# A nanobody against the ribonuclease VapC

A phenylalanine, flanked by a methionine and a leucine on one helix, is the landmark of this site on VapC, a ribonuclease from Thermodesulfobacteriota. Nearby are a glutamate-rich helix, several short loops and a patch of strands. All structures here are predictions, and every change in binding is a model's assessment of them, with nothing measured.

Target: MGYMLDTNTCINLIKHRPASIQKKLSSIAVGEVAVSSMVAAELWYGVANSRKKKENQEALEDFFHHVDVLHWPKEAARLYGEIRTELKRNGTPIGAMDLLIAVHGMFLNTILVTDNEKEFAQVPGLKIENWVNR

Starting nanobody: QVQLVESGGGLVQAGGSLRLSCTASGYGYIIPEMAWYRQAPGKERELVAAIIANGFPIYADSVKGRFTISRDNTKNTVSLQMDSLKPEDTAVYYCNAIARPRGSFEISEFWGQGTQVTVSS

Residues are numbered sequentially along each chain, without an antibody numbering scheme. Each variant is compared with its parent, the best design up to that point.

## CDR2 and CDR3 around the site

The first variant is N54->G in CDR2, where the asparagine lies against target G125 and hydrogen-bonds to its backbone. Predicted affinity decreases sharply. The model cannot place the variant reliably, but glycine has no side chain to make that bond and may also loosen the loop.

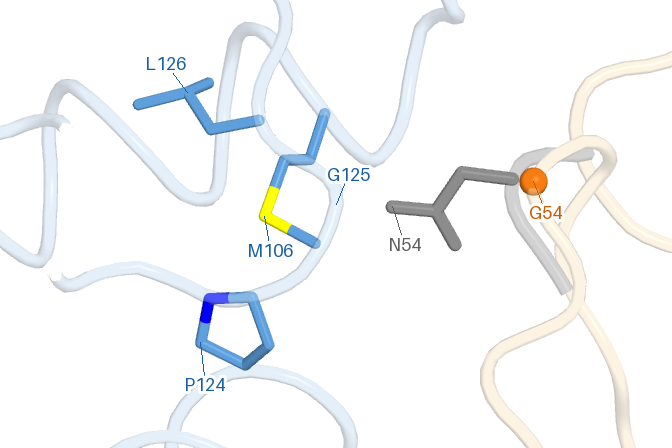
N54->G on the parent's pose near target P124 and G125, with the old side chain gray, the new one orange and target residues blue. Throughout, dashed lines are the polar contacts of just the one model drawn; the description keeps to bonds found in a majority of the models.

I58->P, also in CDR2, replaces an isoleucine resting on target R78, L79 and E82. This variant ranks worse. Its pose is uncertain; proline probably covers less of the helix, and its ring may distort the binder's backbone.

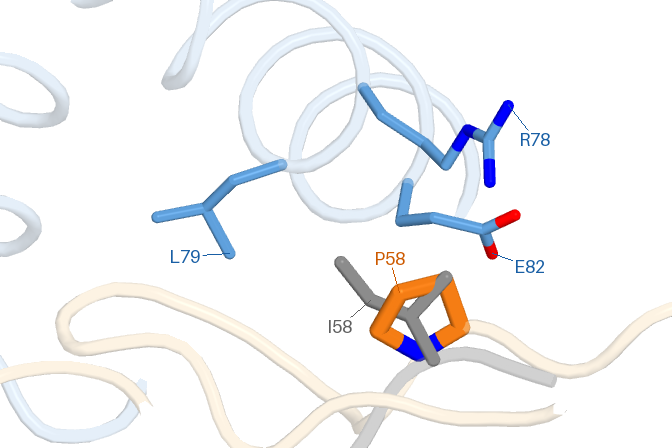
I58->P on the parent's pose, with target R78, L79 and E82.

In CDR3, G103->H adds a side chain to a glycine whose backbone hydrogen-bonds to target E32. The result is a predicted loss. No dependable pose emerges, though the loop may need glycine's small size or flexibility to make that bond.

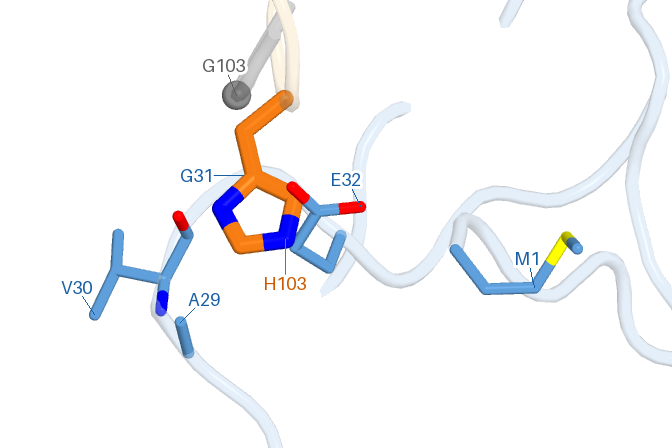
G103->H on the parent's pose, beside target G31 and E32.

I98->V trims a methyl group from the CDR3 residue that leans on target F107. Predicted affinity decreases. The placement is unresolved, but valine is plausibly too short to meet the ring as well.

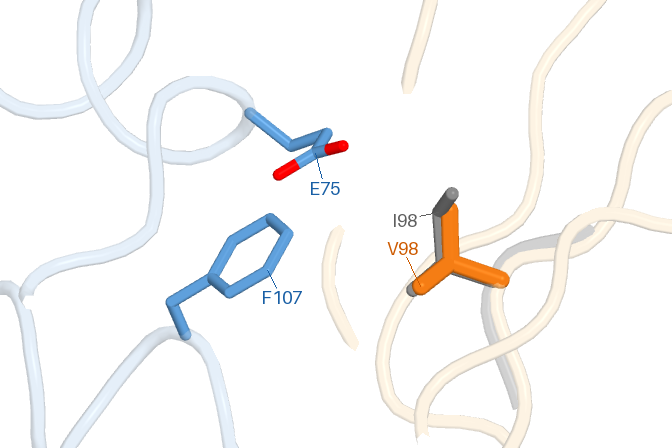
I98->V on the parent's pose, near target E75 and F107.

Back in CDR2, F56->R exchanges a ring that spans target L79, E82, I83, E86 and P124. It ranks far worse. There is no trustworthy pose to inspect, but the nearby glutamates apparently cannot make up for putting a charge against leucine, isoleucine and proline.

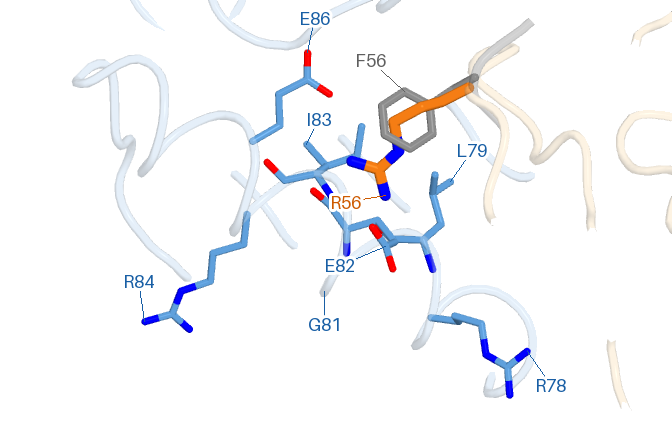
F56->R on the parent's pose, with target L79, E82, I83 and E86.

E106->T alters a CDR3 glutamate that has no lasting contact with the target. The predicted gain is large, and this variant becomes the parent. Threonine makes no steady contact either, so the contacts do not explain the result. It might favor the loop's bound shape, or help by removing a negative charge near a site with several acidic residues.

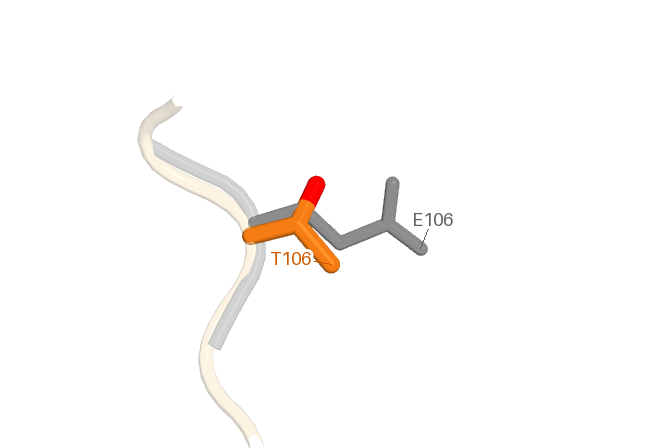
E106->T, with no target residue close enough to be drawn.

## The helical face and its neighboring loops

F56->V puts a small hydrophobic side chain in place of the ring, which in the new parent covers target L79, E82, I83 and P124. The variant ranks worse. Valine reaches only L79. Taken with the arginine variant, this suggests the position needs breadth as well as nonpolar character.

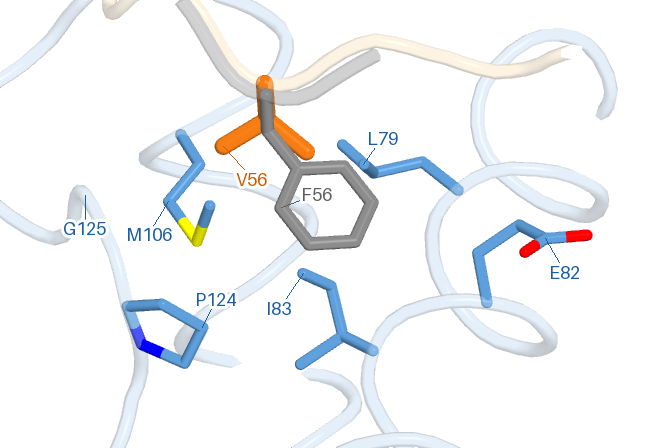
F56->V among target L79, E82, I83 and P124.

In CDR1, P32->D replaces a proline that sits against target L108. Predicted affinity decreases steeply. Aspartate still touches L108, and binder I52 gains contact with target F107, but binder N54, F56 and F105 lose their packing against target G125, P124 and G2, respectively. A carboxylate is a poor partner for leucine, and losing proline's rigidity may unsettle the wider fit.

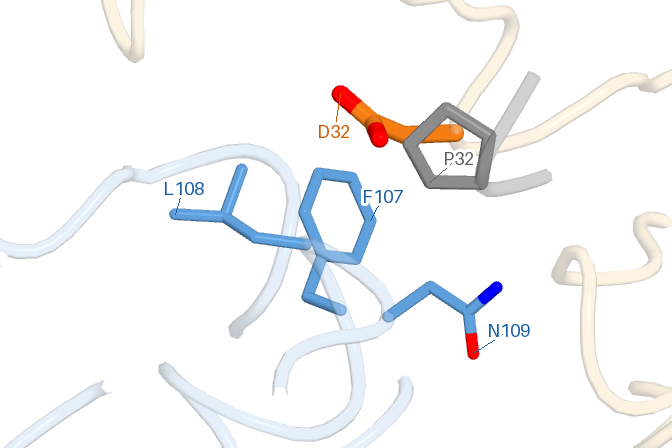
P32->D beside target F107, L108 and N109.

G103->R again changes the CDR3 glycine whose backbone bonds to target E32. A predicted loss follows. Arginine only grazes target A29, G31 and E32, with neither the backbone bond nor a salt bridge to replace it. As with histidine, a bulky side chain seems to suit this loop poorly.

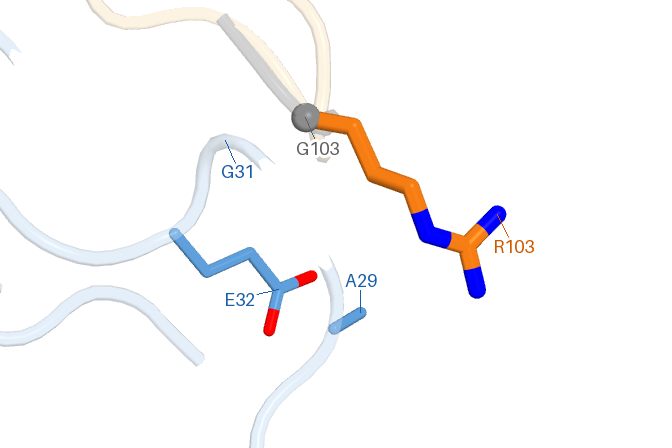
G103->R next to target A29, G31 and E32.

## Around target F107

E33->L changes a CDR1 glutamate lying against target F107. Predicted affinity increases, and L33 joins T106 in the parent. Leucine touches the same ring, so the gain probably comes from chemistry: it offers a nonpolar surface and removes a negative charge near target E75.

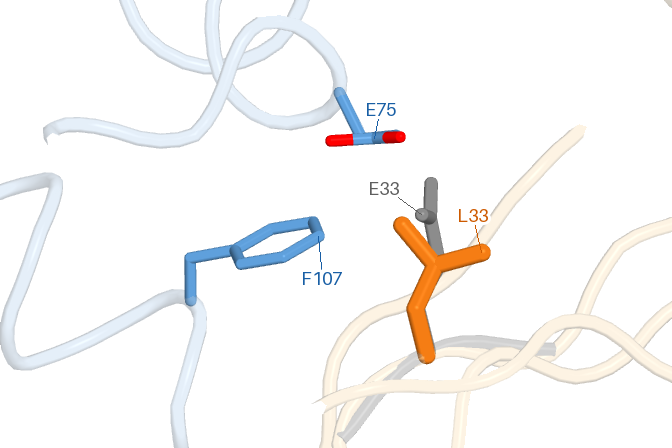
E33->L with target F107 and E75.

I98->M puts a longer, more flexible side chain where the binder's isoleucine meets target F107. The ranking is essentially unchanged, and the parent keeps isoleucine. Methionine touches both F107 and E75 of the target, while binder P32 picks up target F107 and N109, and binder I107 reaches target L108. The extra contacts bring no predicted benefit, perhaps because isoleucine already supplies enough nonpolar surface.

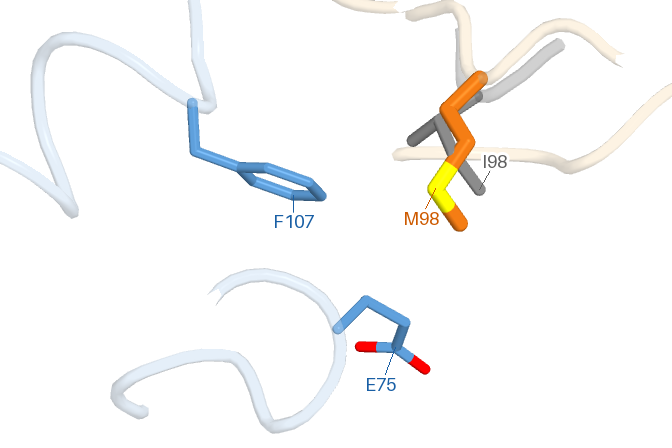
I98->M with target E75 and F107.

L33->D swaps the binder's leucine on target F107 for a short acidic residue. The predicted loss is large. The model finds no settled pose, but the result fits the earlier glutamate comparison: negative charge seems unwelcome here, and aspartate has even less carbon to lay on the ring.

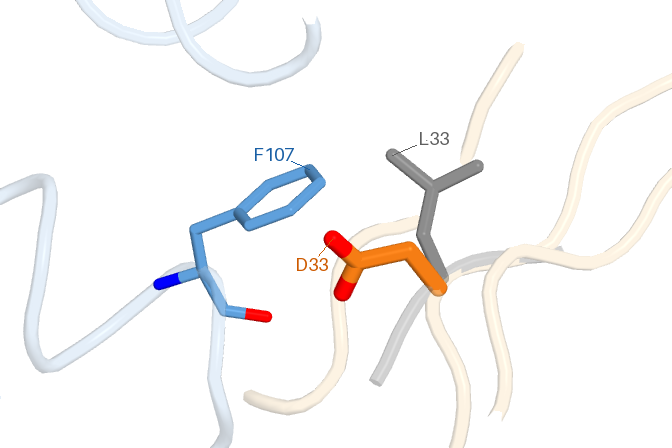
L33->D on the parent's pose, beside target F107.

## The strand patch and the F107–L108 helix

F105->N removes the CDR3 ring that covers target G2, E32, V33, A34 and L70. This variant ranks far worse. Asparagine retains only L70. Binder P32 trades target L108 for F107 and binder I98 gains target E75, while binder N54 loses its packing on target G125 and a hydrogen bond to the P124 backbone. The phenylalanine therefore appears to steady the whole interface as well as covering its own patch.

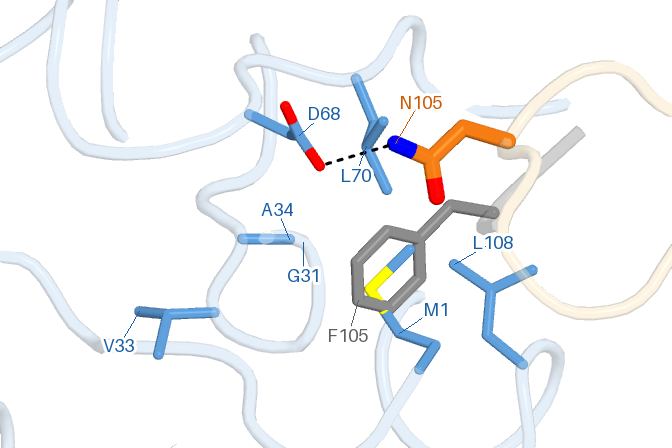
F105->N near target V33, A34, D68 and L70.

L33->R brings a positive charge to the CDR1 position where leucine meets target F107. Predicted affinity holds about level, so leucine stays. Arginine keeps the F107 contact, and binder I98 adds one with target E75. Its long aliphatic stem can probably stand in for leucine, with a charge that is tolerable near E75. The position seems to reject acids more than it rejects charge in general.

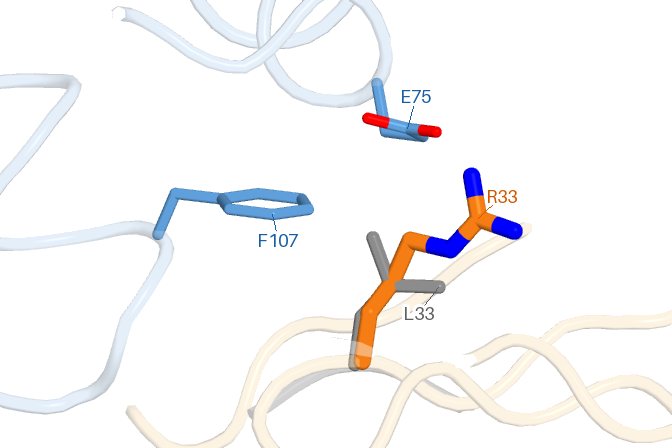
L33->R with target F107 and E75.

I98->D places a carboxylate where the binder's isoleucine rests on target F107. It ranks far below the parent. Aspartate hardly reaches the ring, although binder I107 gains contact with target L108. With valine losing ground and methionine holding level, the likely requirement is a nonpolar side chain long enough to cover F107.

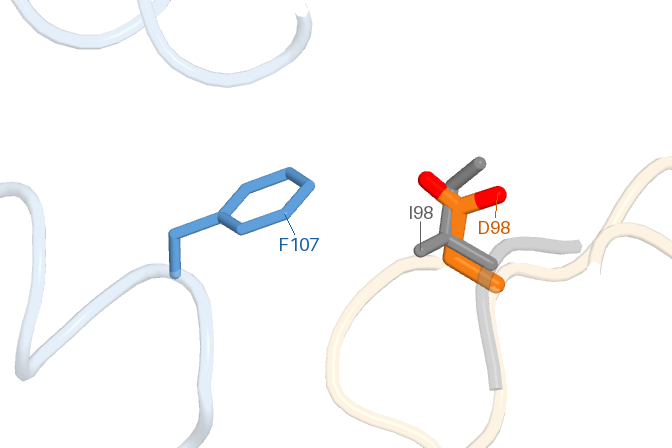
I98->D beside target F107.

F105->E substitutes an acid for the ring on target G2, E32, V33, A34 and L70. Predicted affinity decreases greatly. The binder shifts, glutamate keeps only L70, and binder P32, N54 and I98 gain and lose the same contacts as in the asparagine variant. Since neutral and charged replacements behave so similarly, the missing ring is probably the main cause, though nearby target E32 and D68 may also repel the acid.

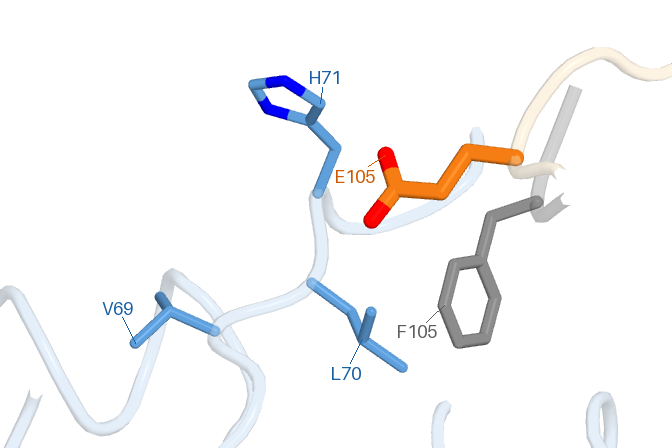
F105->E with the parent laid onto the new pose, near target V69, L70 and H71.

R100->E reverses the charge of a CDR3 arginine that hydrogen-bonds to the backbone of target L108. The outcome is a large predicted loss. Glutamate only brushes L108, binder P32 loses that leucine, and binder F105 loses target G2 and V33. Arginine likely donates its bond to a carbonyl at the end of the helix, which a carboxylate cannot do, and may thereby hold CDR3 in position.

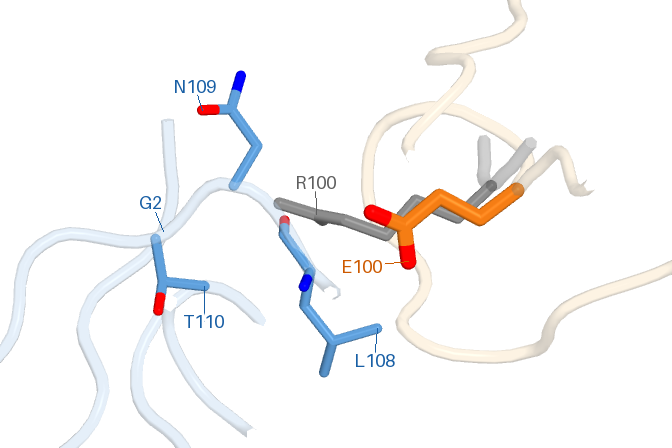
R100->E near target L108, N109 and T110.

## The resulting interface

The best design carries E33->L and E106->T. It ranks far better than the starting nanobody, and its interface is predicted with confidence.

Final nanobody: QVQLVESGGGLVQAGGSLRLSCTASGYGYIIPLMAWYRQAPGKERELVAAIIANGFPIYADSVKGRFTISRDNTKNTVSLQMDSLKPEDTAVYYCNAIARPRGSFTISEFWGQGTQVTVSS

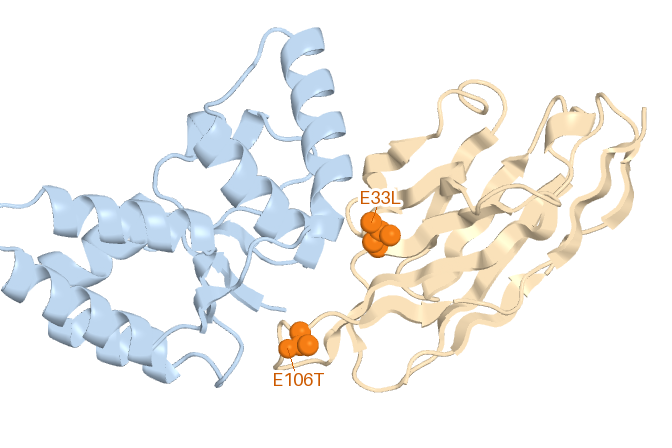
The final complex, with the target pale blue, the binder pale orange and the side chains that differ from the start as orange spheres.

The predictions favor a large hydrophobic ring at each of two places: binder F56 over target L79, I83 and P124, and binder F105 over target V33, A34 and L70. Between them, target F107 prefers side chains with a good length of nonpolar carbon, such as isoleucine or methionine at binder position 98 and leucine or arginine at 33. Binder P32 against target L108 and binder I58 along the R78–E82 stretch of helix are worth keeping.

The polar contacts favored by the model go to the target's backbone: binder N54 to P124 and G125, binder R100 to L108, and the backbone of binder G103 to E32 in the starting design. Threonine is preferred to glutamate at binder position 106, although neither makes steady contact.

The changes to avoid are shrinking either ring or making it polar, shortening I98, and adding bulk at G103. Acidic side chains are the most consistent liability, with large predicted losses when introduced at binder positions 32, 33, 98, 100 and 105.